A two-helix minibinder against Lactobacillus MutT, edit by edit

A tryptophan on a β-strand is the most distinctive feature of this site. A histidine lies near it, isoleucines from neighbouring strands add greasy surface, and the exposed backbone of strands and loops offers places to hydrogen bond. The target is the DNA mismatch repair protein MutT from Lactobacillus, possibly a single domain of it. The binder is a 65-residue minibinder with two helices. Every structure and every outcome below was computed by a model, and none has been tested at the bench.

Target sequence: MKLGQKMRARIVIYNENINSILLIHRIKNKRDYWVIPGGGAQNSETPCQTAIREINEELQMKFKVNDISYIFDINEKERQKIYFAKTDSIYTPNISGEEAMRSSNNNIYIPTWINITILDKINLQPKEALKKLENFCLERTN

Starting binder sequence: QEEESEIERILRQLRVARRQYEFYKRAAEKGKSVFLPIFEAVKKQIFYYRRALRRALRRYRRRRR

This is the structural model for those sequences.
């Protein structure tokens, strides 16, 4: 694979105390949608490194490689590698509230814990993400 | 940067959650029902943090006496 192709990677962060995953509410250029936090690779990063860097930079978290595990790909539009981390932290990421207040009206970014039972009630993108998350959550229920 | 105590961290998280509650409440009022489940979810988070705060306060009081 040649230059310029960037891999995207994301982490499903699950907080079992509130039965929720951390999602990003984006309001950008008239679009209102939710995404799993993550982003595109920088140069020589692996997908795992990409996911960790994006989460730690944007959300002020301290994940390491050993804290996450691969769960599935999403192939809609772009290929993305999706990882999983569990946390028992009782906090909302510190940046979320401040970032929302500092953001311009046309580019809003809000990390929010969303209970897994309401994933189908938000505009989670891409739509393949919803289907695969629902299947993944079903496999982990008792 | 100072290490936050458990109680201070929970209080800050409650303040953040309350701001998110107000944002999603206003958004739901403007955009109707699409944001209702989200602000309900944030309400549940606030309930959880209040419980966590009570537990942390009990631990703090025990350590002092």

The tryptophan is the target's W34 and the histidine its H25. In the starting design, Y24 on the binder's helix 1 met both, and F23 beside it covered the target's I27 and I110. From helix 2, I38 also reached W34, while Q45, Y48 and Y49 touched strand and loop residues further along. Each variant below was built on the working design of the moment, which at first was this one.

The first variant combined Y to N at position 24, Q to M at position 45 and Y to Q at position 48. It was predicted to be a regression from the working design, which stayed as it was. Y24 had packed against the target's H25 and W34 and hydrogen bonded to H25; Q45 had bonded to the backbone of W113; Y48 had bonded to N17. The model gave the variant no reliable placement, so its new contacts can't be read. A likely factor is that two aromatic rings were lost at once, though the three edits can't be separated.

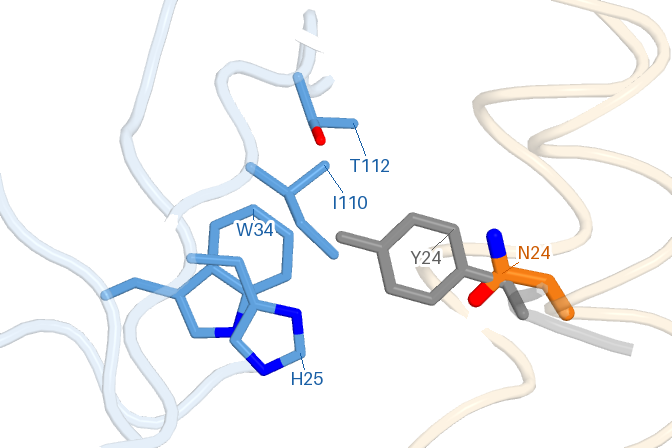
Y to N at position 24, with the old side chain in gray, the new one in orange and the target's H25, W34, I110 and T112 in blue; the variant is laid onto the earlier design's pose. These views use one predicted model apiece and draw its polar contacts as dashes; the text goes by what most predictions agree on, which may be fewer bonds.

Next came R to Q at position 19 with F to L at position 23, both on helix 1. Swapped into the working design, the pair was predicted to impair binding, and neither edit was kept. R19 had rested against the target's M101, and F23 against I27 and I110. Leucine is still greasy but has no flat ring, which may matter between two isoleucines. No dependable pose was available to check this, and the loss at position 19 may have contributed.

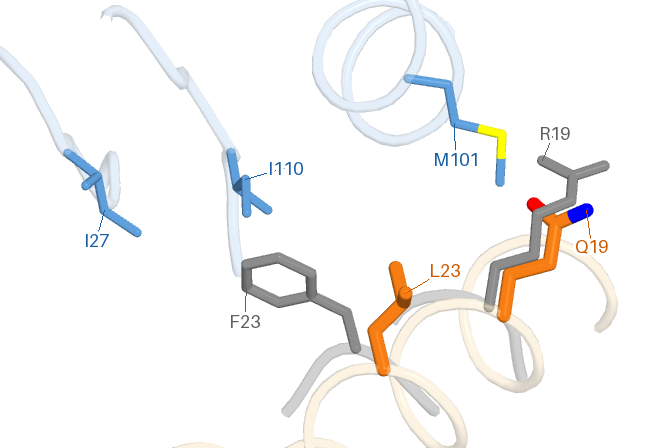
F to L at position 23 and R to Q at position 19, near the target's I27, M101 and I110, laid onto the earlier design's pose.

Another variant carried V to F at position 16, Y to F at position 24 and Y to L at position 48. Its predicted binding was weaker, and the working design stood. V16 had made no steady contact with the target. Y24 and Y48 had each given a hydrogen bond, to the target's H25 and N17, and neither phenylalanine nor leucine has a hydroxyl to replace it. That shared loss of polarity is a plausible reason, but the variant's own interface was not resolved.

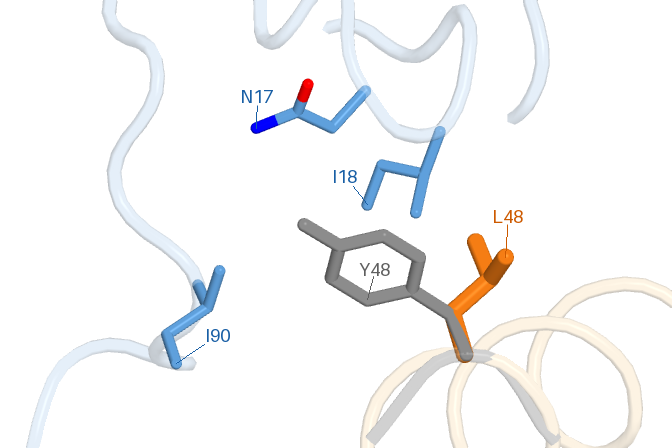
Y to L at position 48, near the target's N17, I18 and I90, laid onto the earlier design's pose.

Y to T at position 24 was then tried alone. With this edit, binding was predicted to be poorer, so Y24 was retained. Here the result belongs to one residue. Threonine keeps a hydroxyl but is small and has no ring, so it probably can't cover the target's H25 and W34 as tyrosine did. The model could not place the variant well enough to show what remained.

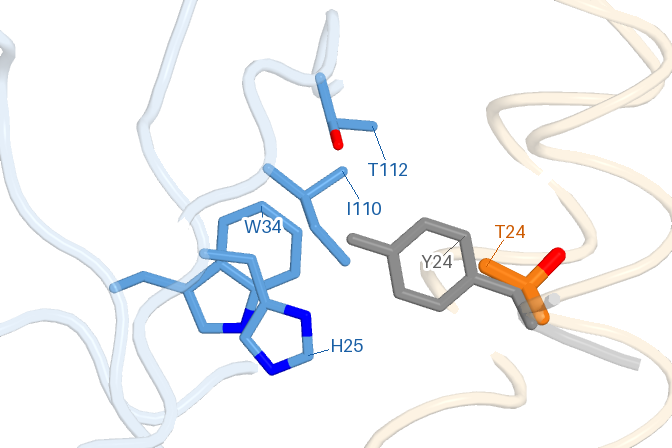
Y to T at position 24, with the target's H25, W34, I110 and T112.

The same position came up again as Y to V, paired with I to W at position 10. This substitution set was predicted to underperform the working design and was dropped. I10 had sat against I90 of the target, and Y24 against H25 and W34. Valine offers neither ring nor hydroxyl, which fits the threonine result, but the much bulkier tryptophan at position 10 could also have done harm. The contacts of the variant remained uncertain.

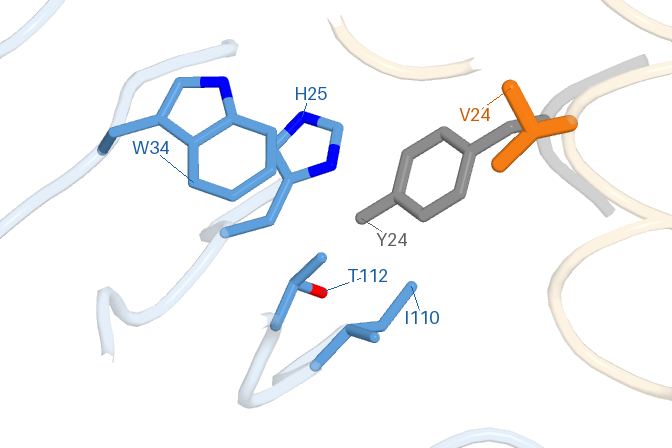
Y to V at position 24, near the target's H25, W34, I110 and T112, laid onto the earlier design's pose.

Three helix 1 edits followed together: R to V at position 9, R to Q at position 12 and F to I at position 23. The variant was predicted to be a step back from the working design, which was left unchanged. R9 and R12 had only grazed the target's Y91 and N94, whereas F23 had packed firmly on I27 and I110. Losing the aromatic ring at position 23 is therefore the likelier cost, though this is an inference without a trustworthy pose behind it.

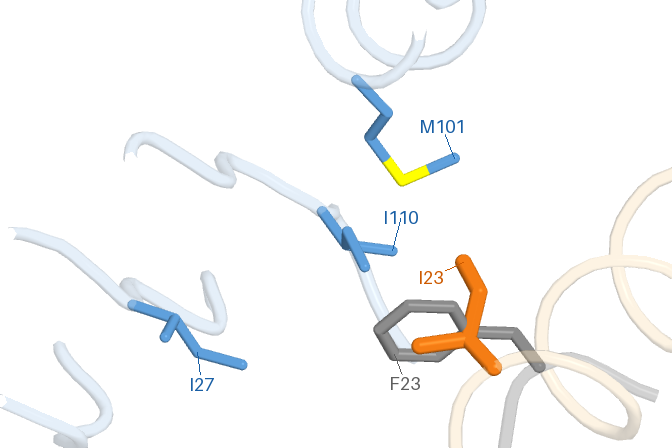
F to I at position 23, with the target's I27, M101 and I110.

F to M at position 23, I to K at position 38 and Y to H at position 48 formed the next variant. Swapped in together, they were predicted to impair binding, and none was adopted. I38 had lain against the target's W34, I114 and I122. Lysine puts a positive charge into that greasy pocket, a probable penalty, but F23 and Y48 were altered too, and the model settled on no clear arrangement.

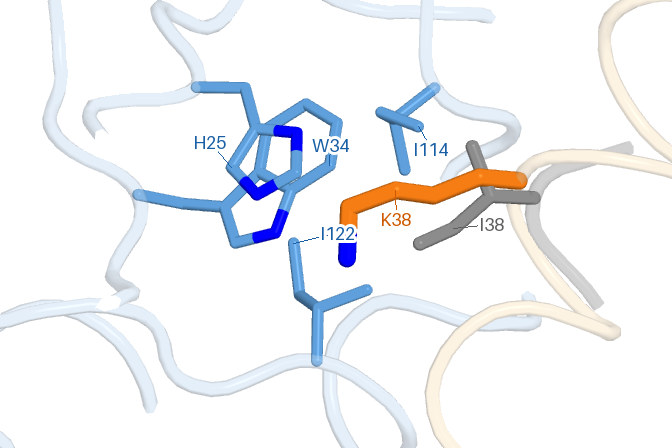
I to K at position 38, near the target's H25, W34, I114 and I122, laid onto the earlier design's pose.

Position 38 was revisited as I to V, alongside R to F at position 9. Predicted binding was stronger, and both edits entered the working design. F9 packed on the target's I90 and Y91, where R9 had barely made contact. V38 kept W34 and I114 but gave up I122. Q45 exchanged its bond to the backbone of W113 for one to T92. The new aromatic contact at position 9 may explain the gain, but the two edits were not tested apart.

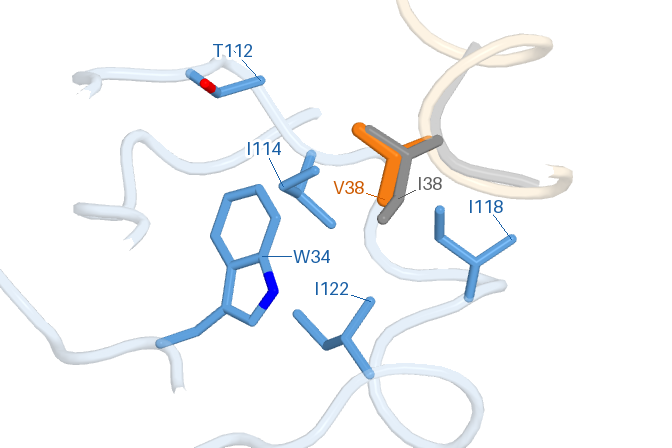
I to V at position 38, with the target's W34, T112, I114, I118 and I122.

On helix 2, F to Y at position 35 was joined by A to N at position 41. With both made, binding was predicted to be better, and both were carried forward. Y35 still packed on the target's H25 and D32 and added a hydrogen bond to D32. N41, replacing an alanine that only brushed the surface, bonded to the backbone of W113 and N115 and packed on I114 and I118. Q45 returned to the backbone of W113, while P37 lost I118 and V38 lost I114. The added polar contacts probably outweighed those losses; the share of each edit is unknown.

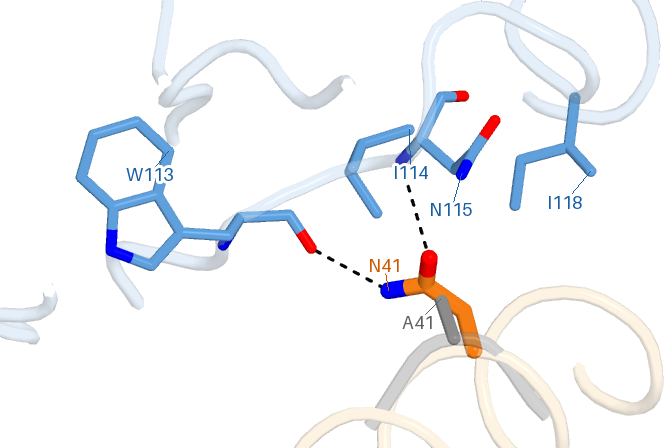
A to N at position 41, with the target's W113, I114, N115 and I118.

F to Y at position 23 was combined with Y to N at position 35. The set was predicted to underperform the working design by a wide margin and was rejected. Y23 kept I27 of the target but lost I108 and I110. N35 gave up H25 and D32 for a bond to the backbone of K121, and Y24 no longer packed on W34. A polar hydroxyl at position 23 may suit the isoleucines poorly, but the loss of Y35 is just as credible a cause.

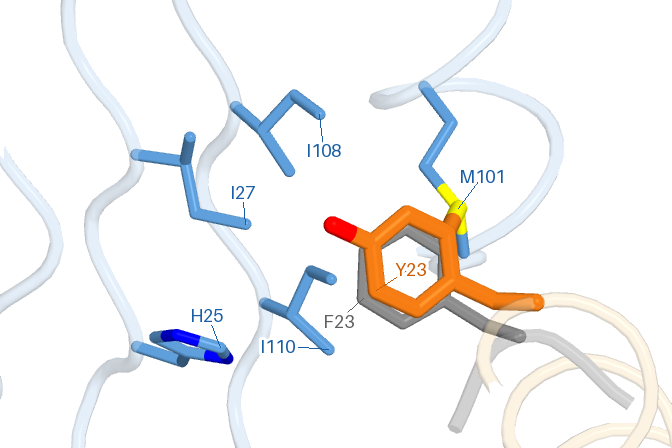
F to Y at position 23, with the target's H25, I27, M101, I108 and I110.

The following variant held R to L at position 12, Q to L at position 13 and N to W at position 41. It was predicted to be a large regression, and the working design stood. Q13 had bonded to the backbone of the target's T92, and N41 to the backbone of W113 and N115. Leucine can't make such bonds through its side chain, and tryptophan is far larger than asparagine. Either change could have been costly; the unresolved pose doesn't say which.

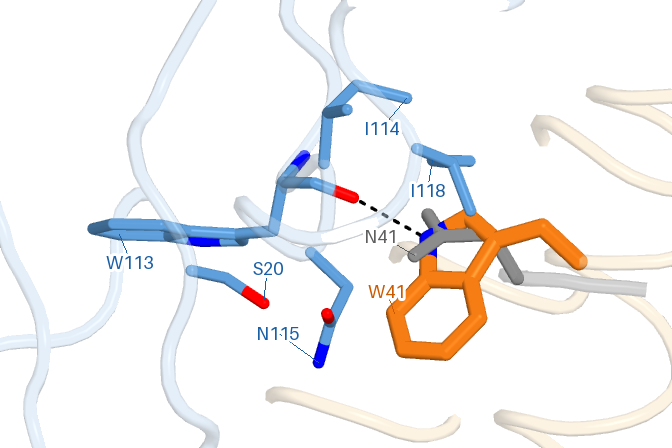
N to W at position 41, with the target's S20, W113, I114, N115 and I118.

Q to E at position 20, Y to F at position 24 and V to T at position 38 were tested together. In the working design, they were predicted to impair binding severely, and all three were discarded. Q20 had bonded to the backbone of the target's P111, Y24 to H25, and V38 had packed on W34. The edits brought in a negative charge, removed a hydroxyl and made a greasy contact more polar. Any of these might hurt, and no reliable contacts were left to rank them.

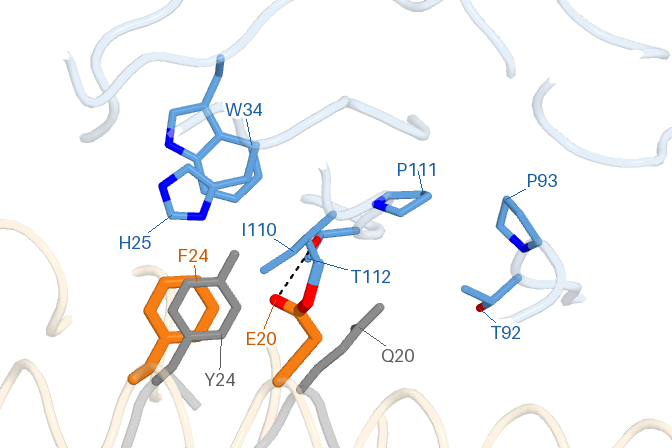
Q to E at position 20 and Y to F at position 24, with the target's H25, W34, T92, P93, I110, P111 and T112.

V to I at position 16 came with Y to S at position 35. Predicted binding was weaker, and neither edit was kept. I16 held the same contacts as V16, with the target's T92 and N94. S35, by contrast, lost H25 and D32 altogether and only skimmed K121. The small serine is thus the likelier source of the loss, although the pair was never split.

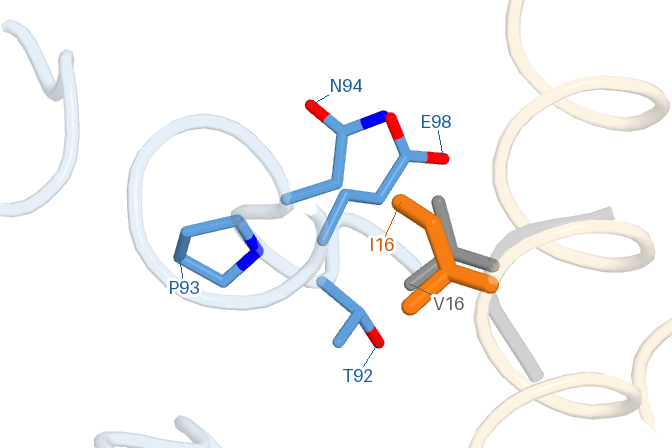
V to I at position 16, with the target's T92, P93, N94 and E98.

Q to R at position 13 was paired with P to A at position 37. With these edits, binding was predicted to be poorer, and the working design was not changed. A37 still packed on the target's K121, as P37 had. R13 lost Y91 and the bond to the backbone of T92, coming only loosely near I95 and W113. Nearby, V16 lost T92, F23 lost I108 and Y49 lost its bond to the backbone of I90. The longer, charged arginine seems the more probable culprit.

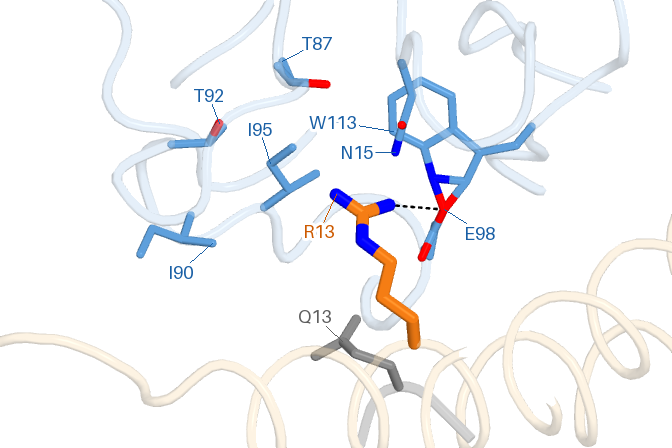
Q to R at position 13, with the target's N15, T87, I90, T92, I95, E98 and W113.

Q to N at position 45 was a single edit on helix 2. It was predicted to outperform the working design and joined it. N45 kept the hydrogen bond to the backbone of the target's W113 but no longer packed on that residue. The shorter side chain may simply fit better there while keeping its amide; the contacts alone, one fewer than before, don't account for the gain.

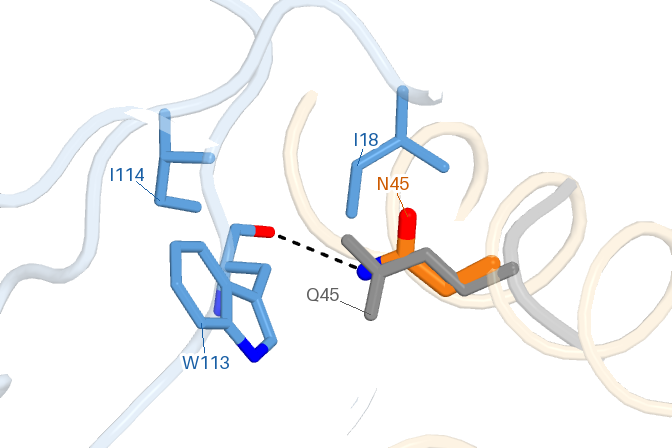
Q to N at position 45, with the target's I18, W113 and I114.

E to L at position 40 and R to E at position 50 were then made together. The variant was predicted to bring no real change from the working design, and the edits were not taken up. Neither position had a steady contact with the target before or after. Charge was altered at both, but apparently too far from the interface to matter as a pair.

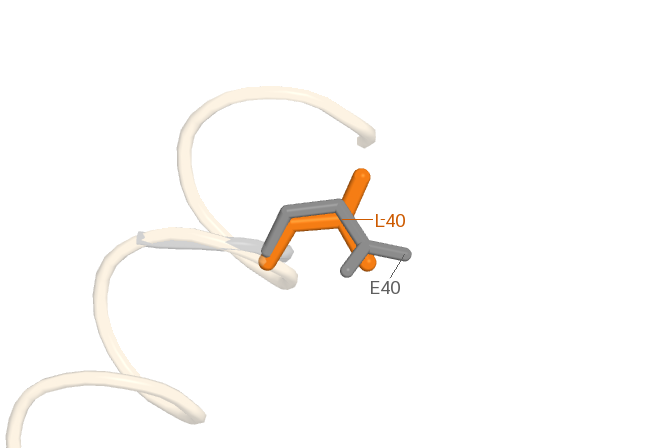
E to L at position 40, where no target residue is close enough to be drawn.

Q to W at position 13 was tried by itself. Swapped in, it was predicted to impair binding badly, and Q13 was retained. W13 packed on the target's P93 and W113 but lost I90, Y91 and the bond to the backbone of T92. The whole binder shifted: F9 lost Y91, I10 lost I90 and V16 lost N94, while F23 gained M101 and Y49 gained I18. The bulky ring probably doesn't fit where the slimmer glutamine sat.

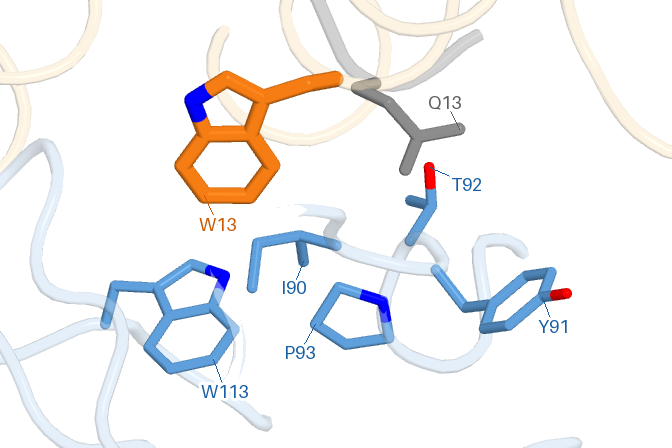
Q to W at position 13, with the target's I90, Y91, T92, P93 and W113.

Two neighbouring helix 1 edits came next, Q to M at position 13 and V to L at position 16. Predicted binding was weaker, and both were left out. M13 lost I90, Y91 and the bond to the backbone of T92, merely touching T92. L16 slipped from firm packing on T92 and N94 to a light touch on N94. Methionine is similar to glutamine in length but has no amide, so the missing polar group is a reasonable suspect, with the edit at position 16 possibly adding to it.

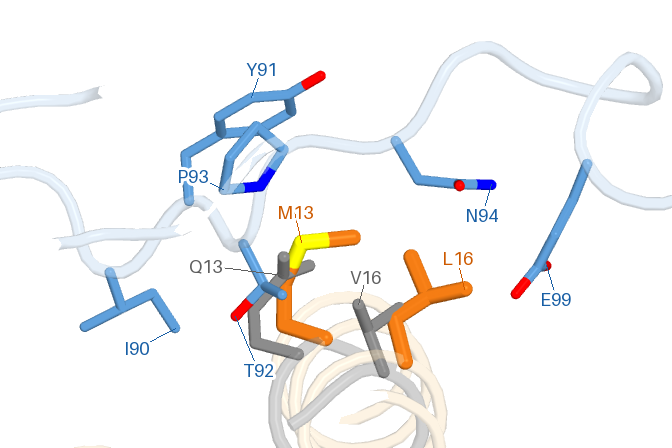
V to L at position 16 and Q to M at position 13, with the target's I90, Y91, T92, P93, N94 and E99.

Q to N at position 1, A to V at position 28 and L to I at position 57 made up another variant. With all three, binding was predicted to be better, and they were added to the working design. None of these positions steadily touched the target before or after. The contacts don't explain the improvement, and nothing shows which edit mattered.

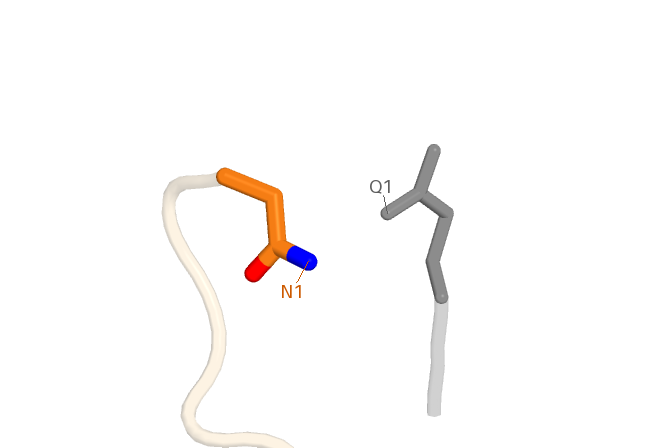
Q to N at position 1, with the old binder laid onto the new pose; no target residue is close enough to be drawn.

That variant was the overall best, with predicted binding far better than the starting design's. It carries F9, N1, V28, Y35, V38, N41, N45 and I57.

Final binder sequence: NEEESEIEFILRQLRVARRQYEFYKRAVEKGKSVYLPVFENVKKNIFYYRRALRRAIRRYRRRRR

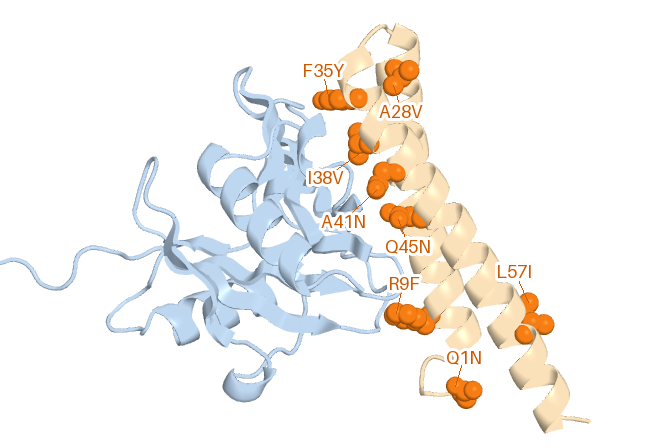
The whole final complex, with the target in pale blue, the binder in pale orange and the side chains that differ from the start as orange spheres.

What this target wants, as far as the predictions go, is a greasy, aromatic centre framed by uncharged polar side chains. At position 24 they favor tyrosine, whose ring covers the target's H25 and W34 and whose hydrogen bond reaches H25. Threonine alone was worse there, and every set containing asparagine, valine or phenylalanine also fell short. Phenylalanine is favored at position 23, against I27, I108 and I110; leucine, isoleucine, methionine and tyrosine all appeared in losing sets, though never alone.

Position 13 favors glutamine, which bonds to the backbone of T92 while lying on I90 and Y91. Tryptophan alone was far worse, and sets with leucine, arginine or methionine lost too. Position 45 favors asparagine over glutamine, the clearest single gain; methionine failed there only in company. Asparagine at 41 and tyrosine at 35 improved the design as a pair, reaching the backbone of W113 and N115 and the side chain of D32. Later sets that replaced either one did worse.

Phenylalanine at 9 and valine at 38 also arrived together, so their merits stay joined. At 38, sets with lysine or threonine did poorly, which hints at a preference for a greasy side chain against W34. Valine at 16 and tyrosine at 48 are the safer choices, since every set that changed them lost, but neither was tested alone. The predictions advise against putting charge at positions 13, 20 or 38, with the caution that each such edit had partners. Positions away from the interface are not all neutral: the pair at 40 and 50 made no difference, while the trio at 1, 28 and 57 helped for reasons the contacts don't reveal.